The target is an Rrf2 family nitric oxide-sensitive transcriptional repressor from Lachnospiraceae. The site of interest is mostly helical, with contributions from the amino terminus and nearby loops.

Target sequence: MWLNASTDYAIRMLICLSRASGVVSSSKLAKAIGVSPRYLLQIGARLREAGFVHVGHGSAGGYQLSRPPAKISLMDVIMAMNRKGNVAVLPDKRLPKEDFHTLECTYRRLEKGIHRQLESITISDLSQTECGELNRQIGKANT

The starting design is a 65-residue minibinder, two helices joined by a loop: GRRPLTPEEEEAELARLRLERMARQIERAIRQGLDGEPSEEQIARFLRRFRRRLEAHLRRRAARA

Backbone model:
């Protein structure tokens, strides 16, 4: 629910833009993230409306970040791609009203914790592992 | 459509299914906590695993770009 296909591709688009120096053409970007040009335009419109990308007016039709990648969190992107900002990873399930207080409290603690994780992961963080080597916390940070 | 997916489309679909499975595993773990209320440490462990799996998925998708 929270990470649908359009959100996943939006994250990829932002990562690609964070690695570029300048405007990236729509066709090059669509090829890089593996979507049709038409689908890229839909994603791009959402990201522009959210203030994450600038569309190159009069200059060949491309995209560039409007914000530093370090200031775009996963939570920001998920909210932009989901109409109501519903970012619950847990299924939207009503708990019984009866004596399930402990389960309800646990759900709220996990949901809050998940939201904090999504807020703490930025496009900048995801872009740093372009080397293809897994981000093993210490031993793989070199060239 | 019913046309065959490209390799990239297949990978995206598999990645989406993996995330959905992870979300269901989190839900099951929460529900199972009713039988033995989850400790702060168990919750923290789930959140670390959630973050790690999410980052791995997203980085894997970005590496194909």
């Amino acid at each position: 629910m929270w990470l649908n296909a359009s959100t996943d591709y939006a994250i990829r688009m932002l990562i690609c833009l964070s690695r570029a120096s300048g405007v990236v053409s729509s066709s090059k970007l669509a090829k890089a993230i593996g979507v049709s040009p038409r689908y890229l335009l839909q994603i791009g419109a959402r990201l522009r409306e959210a203030g994450f990308v600038h569309v190159g007016h009069g200059s060949a039709g491309g995209y560039q970040l409007s914000r530093p990648p370090a200031k775009i969190s996963l939570m920001d992107v998920i909210m932009a791609m989901n109409r109501k900002g519903n970012v619950a990873v847990l299924p939207d399930k009503r708990l019984p009203k009866e004596d399930f207080h402990t389960l309800e409290c646990t759900y709220r603690r996990l949901e809050k914790g998940i939201h904090r994780q999504l807020e703490s992961i930025t496009i900048s963080d995801l872009s740093q592992t372009e080397c293809g080597e897994l981000n093993r916390q210490i031993g793989k940070a070199n060239t | 459509g019913r046309r065959p997916l490209t390799p990239e489309e297949e990978e995206a679909e598999l990645a989406r299914l993996r995330l959905e499975r992870m979300a269901r595993q989190i839900e099951r773990a929460i529900r199972q906590g009713l039988d033995g209320e989850p400790s702060e440490e168990q919750i923290a462990r789930f959140l670390r695993r959630f973050r790690r799996r999410l980052e791995a998925h997203l980085r894997r998708r970005a590496a194909r770009a």

Binding was never measured, and every structure and outcome here is a computed prediction. Each trial applies one or more mutations to the running best, initially the starting design.

Trial 1 makes Leu19→Phe + His57→Phe. Leu19, in the binder's first helix, rests against target Leu3, while His57, in the second, hydrogen-bonds to target Asp8. Predicted affinity decreases, and the binder can no longer be placed reliably. Phenylalanine cannot replace histidine's hydrogen bond, but added bulk at position 19 could also be responsible.

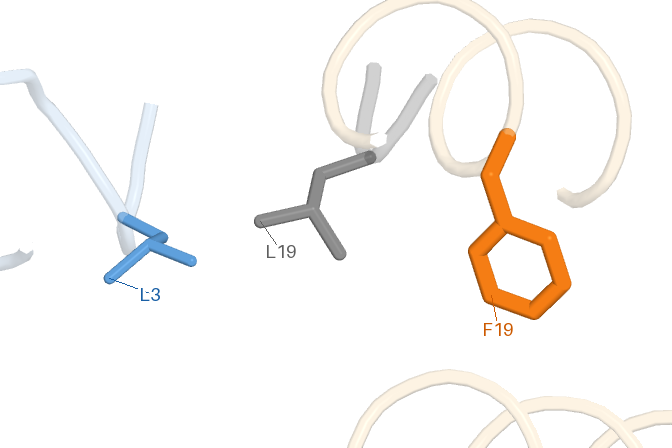
Leu19→Phe is overlaid on the earlier pose near target Leu3, with the old side chain gray, the new one orange and the target blue. Throughout, dashed lines are the polar contacts of just the one model drawn; a bond that most other predictions lack is treated as absent in the text.

Trial 2 tests Ile30→Arg + Pro38→Phe. Ile30 lies against target Leu90, Tyr107 and Leu110, and Pro38, in the binder's loop, meets target Thr106. The modelled interface deteriorates, leaving no dependable binding arrangement. A charge among nonpolar side chains is probably costly, and a large ring may crowd the loop.

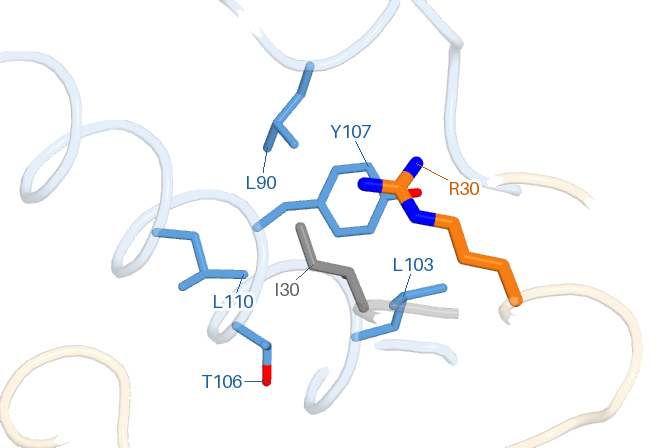
Ile30→Arg is overlaid on the earlier pose among target Leu90, Tyr107 and Leu110.

In trial 3, Ala15→Phe + Asp35→Gly replaces a first-helix residue and a loop residue, neither in steady contact with the target. Predicted affinity increases, and this becomes the running best. The binder shifts, with Phe15 against target Trp2 and Leu3 and Gly35 still unengaged. Binder Glu8, Glu20 and Ile26 gain contacts with target Tyr9, Pro91 and Leu110, respectively, while binder Glu27, Ile30 and Leu34 lose some packing. Covering the hydrophobic amino terminus plausibly helps, though the glycine may contribute by loosening the loop.

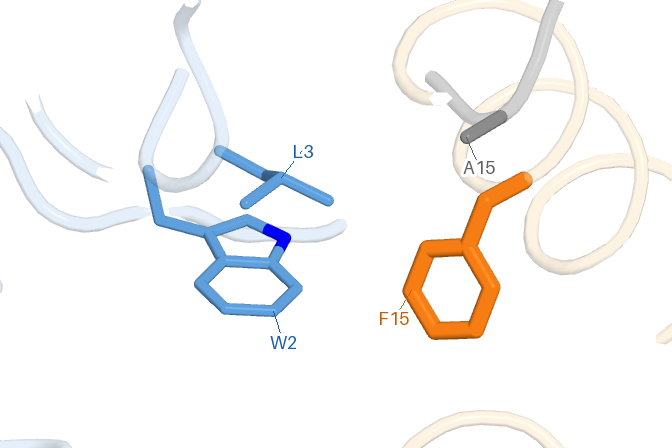
Ala15→Phe appears beside target Trp2 and Leu3, with the old binder laid onto the new pose.

Trial 4 takes Leu19→Phe alone, at a leucine that now grazes target Val89 and Leu90. The modelled interface deteriorates. The ring finds no lasting partner, and binder Glu20 loses target Pro91, suggesting that leucine's smaller, flexible shape fits better beside this target loop.

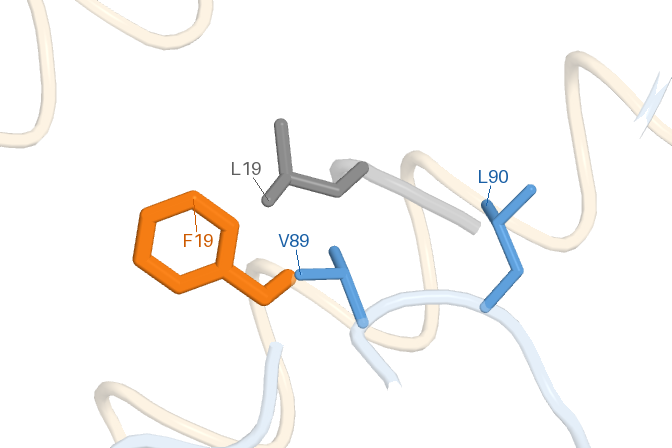
Leu19→Phe is shown with target Val89 and Leu90.

Trial 5, Phe15→Ile + Leu19→Gly, replaces the ring on target Trp2 and Leu3 and the leucine near target Val89 and Leu90. Predicted affinity decreases. The pose shifts, bringing Ile15 against target Ala5 and Asp8 and leaving Gly19 just in reach of target Met1. Lost hydrophobic cover and a helix weakened by glycine are both reasonable explanations.

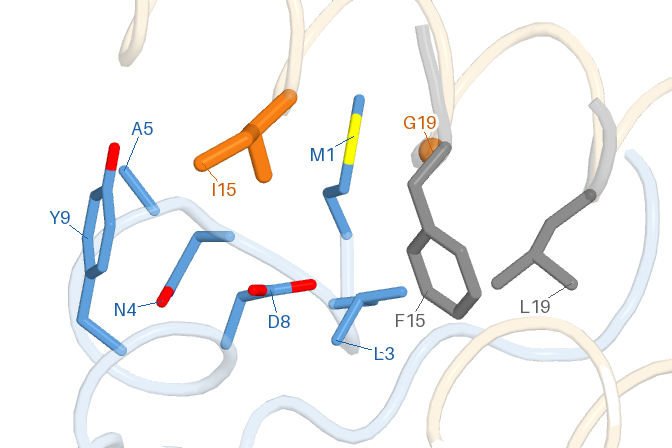
Phe15→Ile + Leu19→Gly is shown near target Met1, Leu3, Ala5 and Asp8, with the old binder laid onto the new pose.

Trial 6 combines Ile30→Val + Glu55→Leu. Ile30 now touches target Thr106, whereas Glu55, in the second helix, has no steady partner. The modelled interface improves, and both mutations are kept. Val30 meets target Leu103 and Thr106, and Leu55 settles on target Ile121. Binder Glu27 gains a salt bridge to target Lys93, and binder Phe50 reaches target Trp2. Leucine should suit a nonpolar neighbor better than glutamate does, although either mutation could account for the gain.

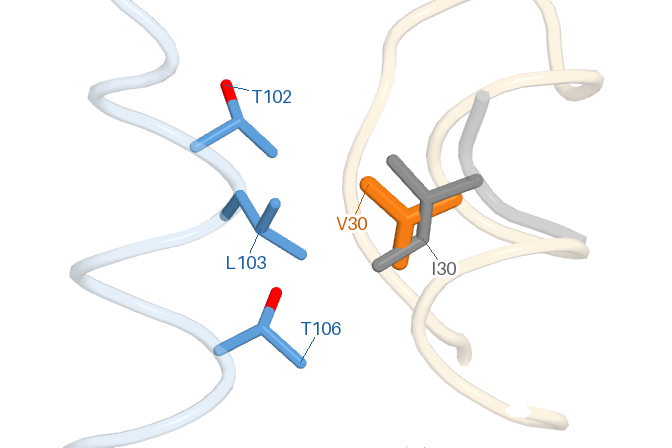
Ile30→Val is shown with target Thr102, Leu103 and Thr106.

Trial 7 makes Arg16→Gln, where the arginine lies against target Met1. Predicted affinity increases, giving a new running best. Gln16 retains that contact and hydrogen-bonds to target Trp2 and the backbone of target Val89, while binder Val30 loses target Thr106. The neutral amide, able both to donate and to accept hydrogen bonds, appears to link two separate segments of the target.

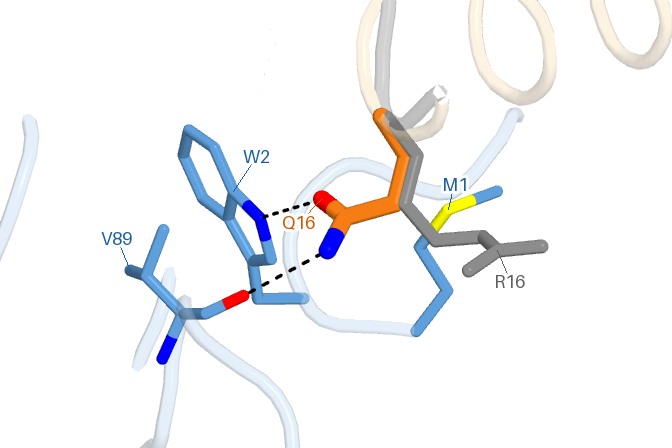
Arg16→Gln is drawn with target Met1, Trp2 and Val89.

Trial 8 alters the loop with Leu34→Lys + Pro38→Ala. Leu34 has no regular partner, and Pro38 rests on target Thr106. The modelled interface improves, and the pair is carried forward. Ala38 keeps the packing, and backbone hydrogen bonds form with target Thr106 and Arg109. Lys34 stays free of the target, where a charge may suit the solvent better than leucine. These contacts do not establish which change matters.

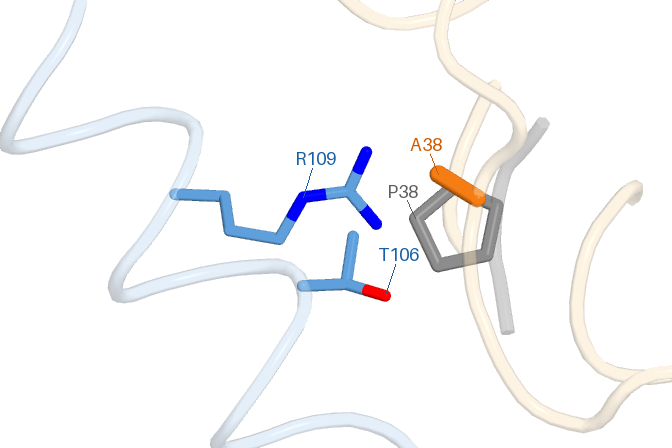
Pro38→Ala is drawn with target Thr106 and Arg109.

In trial 9, Leu19→Phe + Arg59→Ala changes a leucine now packed against target Val89 and Leu90 and an arginine that brushes target Asp125. Predicted affinity decreases sharply. Phe19 contacts target Val89 and Ile114, and Ala59 meets target Leu134, but binder Gln16 loses its hydrogen bonds. The ring may disturb this neighbor a helical turn away, though removing the arginine could add to the cost.

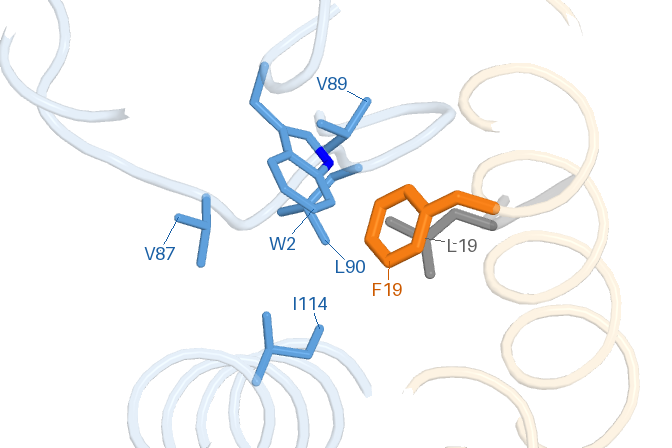
Leu19→Phe appears among target Trp2, Val89, Leu90 and Ile114.

Trial 10 introduces Ala12→Leu at an alanine in faint contact with target Met1 and Leu3. Predicted affinity is essentially unchanged, so alanine stays. The leucine spreads over target Leu3, Asn4, Ala5 and Asp8, but covering this partly polar patch with hydrocarbon may bring little net reward.

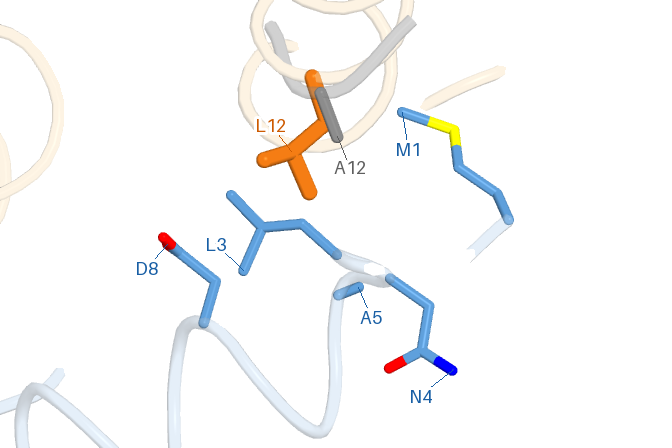
Ala12→Leu is shown with target Met1, Leu3, Asn4, Ala5 and Asp8.

Trial 11 tests Ile26→Phe + Ala29→Glu. Ile26 leans on target Leu110, and Ala29 has no steady contact. The modelled interface deteriorates. Phe26 touches target Thr106 and Leu110, and Glu29 finds no partner. Binder Leu19 and Ala23 lose target Leu90, and binder Gln16 loses its bond to target Val89, as though the larger ring displaces the first helix. An effect of the glutamate cannot be excluded.

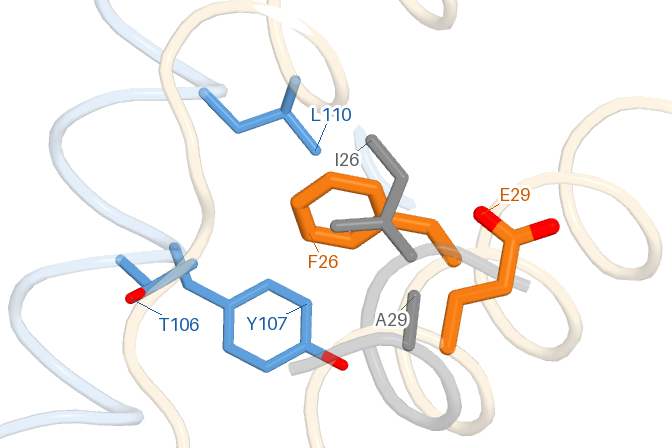
Ile26→Phe + Ala29→Glu is drawn with target Thr106, Tyr107 and Leu110.

Trial 12 makes Val30→Arg + Ile43→Asn. Val30 contacts target Leu103, and Ile43, in the second helix, lies against target Arg109 and Leu110. There is a large decrease in predicted affinity. Asn43 still touches target Leu110, but Arg30 comes close to the like charge of target Arg109, which loses its salt bridge to binder Glu37. Repulsion and a polar group on a nonpolar surface may both contribute.

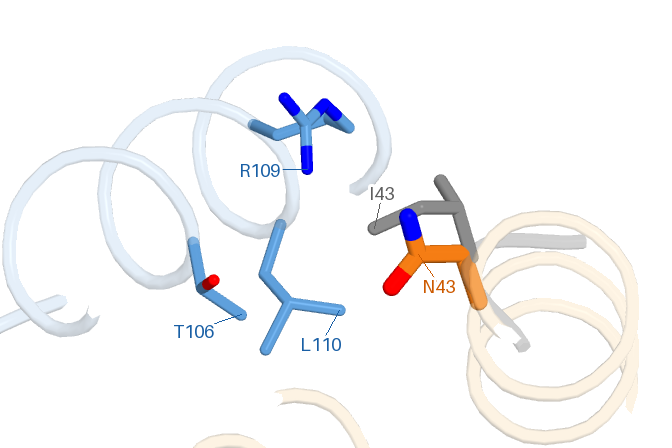
Ile43→Asn appears beside target Thr106, Arg109 and Leu110.

Trial 13, Ala38→Leu + Arg59→Ile, changes the alanine bonded to target Thr106 and Arg109 and the arginine that skims target Asp125. The modelled interface deteriorates markedly. Leu38 still touches Thr106 but is no longer hydrogen-bonded to it, Ile59 meets target Thr129, and distant binder Gln16 loses its hydrogen bonds. Either mutation may alter how the whole binder sits.

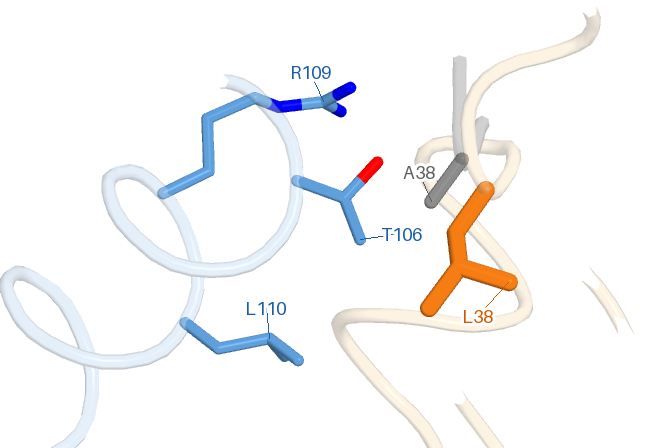
Ala38→Leu is shown with target Thr106, Arg109 and Leu110.

In trial 14, Phe46→Val replaces a second-helix ring lying across target Leu110 and Ile114. Predicted affinity decreases steeply. Valine reaches Leu110 but not Ile114, and binder Ala23 loses target Tyr107. The short side chain probably leaves a hydrophobic space unfilled, and valine is also less comfortable in a helix.

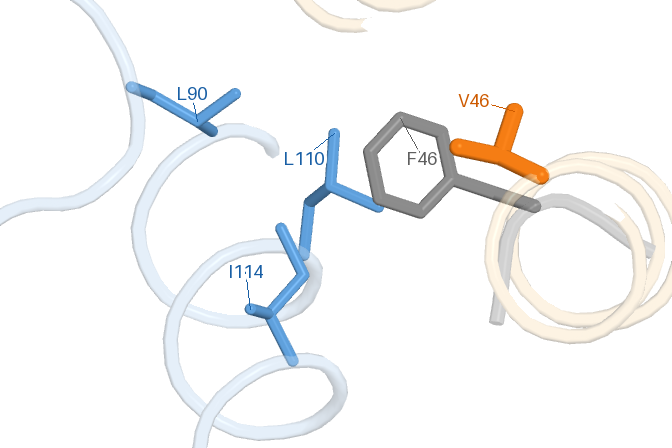
Phe46→Val is drawn with target Leu90, Leu110 and Ile114.

Trial 15 combines Glu20→Ile + Leu58→Lys. Glu20 only grazes target Pro91, whereas Leu58 nestles against target Leu74 and Leu126. The modelled interface deteriorates severely, and no reliable placement emerges. Burying lysine's charge among leucines is the likelier cause, although the mutations are not tested separately.

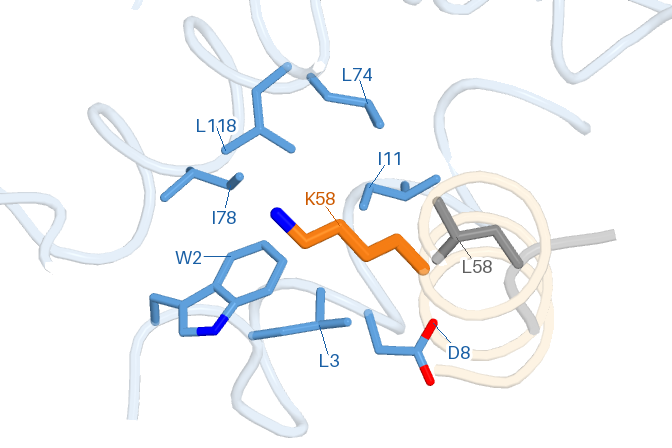
Leu58→Lys is overlaid on the earlier pose near target Trp2, Ile11, Leu74 and Leu118.

Trial 16 makes Ala38→Pro, restoring the original residue where alanine has backbone hydrogen bonds with target Thr106 and Arg109. Predicted affinity holds about level, and the running best keeps alanine. Proline preserves the packing on Thr106 and the bond to Arg109. The bond to Thr106 therefore seems dispensable, and the gain in trial 8 may owe more to binder Lys34 than its lack of contacts suggests.

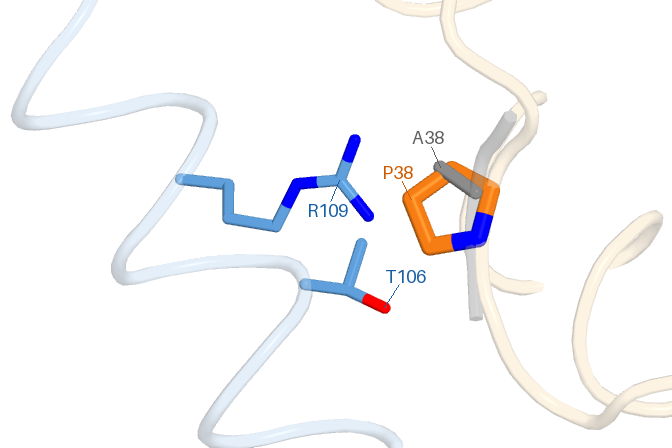
Ala38→Pro appears beside target Thr106 and Arg109.

Trial 17 tests Glu13→Arg + Arg24→Met, at residues that lightly touch target Met1 and Tyr107, respectively. The modelled interface is much the same, and neither mutation is kept. Arg13 still only brushes Met1, and Met24 has no steady partner, consistent with tolerant positions at the rim.

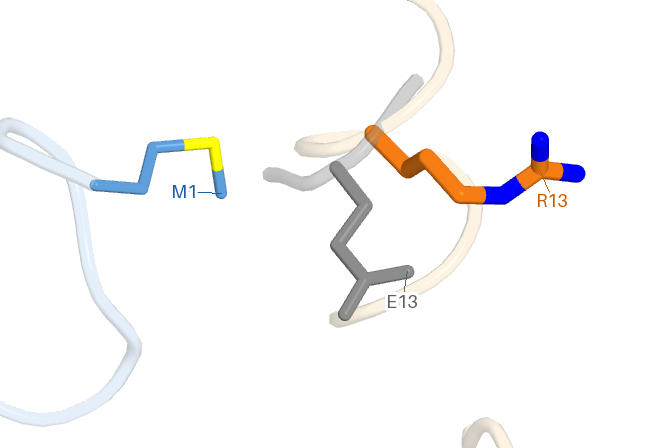
Glu13→Arg is shown with target Met1.

Trial 18 makes Ile26→Val + Gly36→Ser. Ile26 rests on target Leu110, and Gly36, in the loop, skims target Thr102. Predicted affinity scarcely moves, so the running best stands. Both contacts persist, although binder Ala23 loses target Leu90. A slightly smaller branched side chain apparently suffices at position 26.

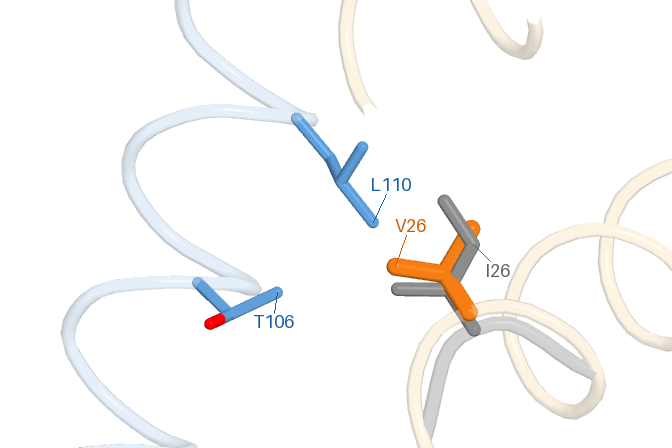
Ile26→Val is drawn with target Thr106 and Leu110.

The overall best is the design from trial 8, carrying Ala15→Phe + Arg16→Gln + Ile30→Val + Leu34→Lys + Asp35→Gly + Pro38→Ala + Glu55→Leu. Its modelled interface is greatly improved over the start and is predicted with confidence.

Final sequence: GRRPLTPEEEEAELFQLRLERMARQIERAVRQGKGGEASEEQIARFLRRFRRRLLAHLRRRAARA

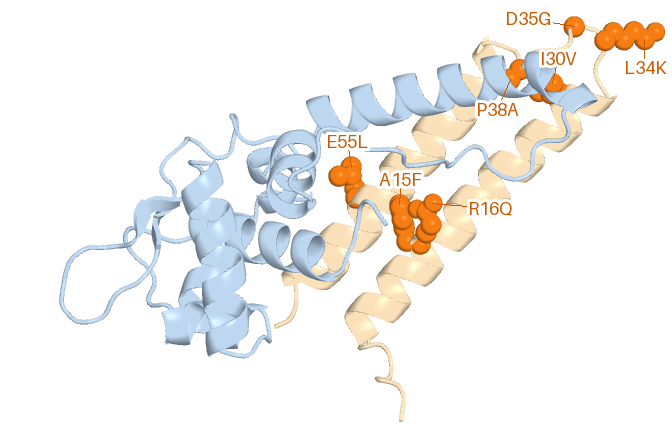
The whole final complex is shown with the target pale blue, the binder pale orange and the side chains that differ from the start as orange spheres.

Against this target, the predictions favor a long hydrophobic face bordered by polar contacts. On the binder's second helix, Ile43, Phe46, Leu47 and Phe50 cover the target helix bearing Leu110, Ile114 and Leu118, with the clearest case for a large ring at position 46. Binder Leu54, Leu55 and Leu58 extend that face over target Leu74, Ile121 and Leu126. At the edges, binder Glu37 and Glu40 pair with target Arg109, binder Arg51 bonds to target Gln117 and Ser120, and binder Arg61 pairs with target Asp8, though no trial mutates these partners.

On the binder's first helix, the best-supported preference is glutamine at 16, linking target Trp2 and Val89. The predictions also favor leucine over phenylalanine at 19 and, on evidence from paired mutations only, an aromatic ring at 15 and compact aliphatic side chains at 26 and 30. In the loop, position 38 accepts alanine or proline. Designs fare worse in the models when they shrink binder position 46, or include a positive charge at 30 or 58, a polar side chain at 43, or extra bulk at 19, 26 or 38, although only the effects at 19 and 46 are seen in isolation.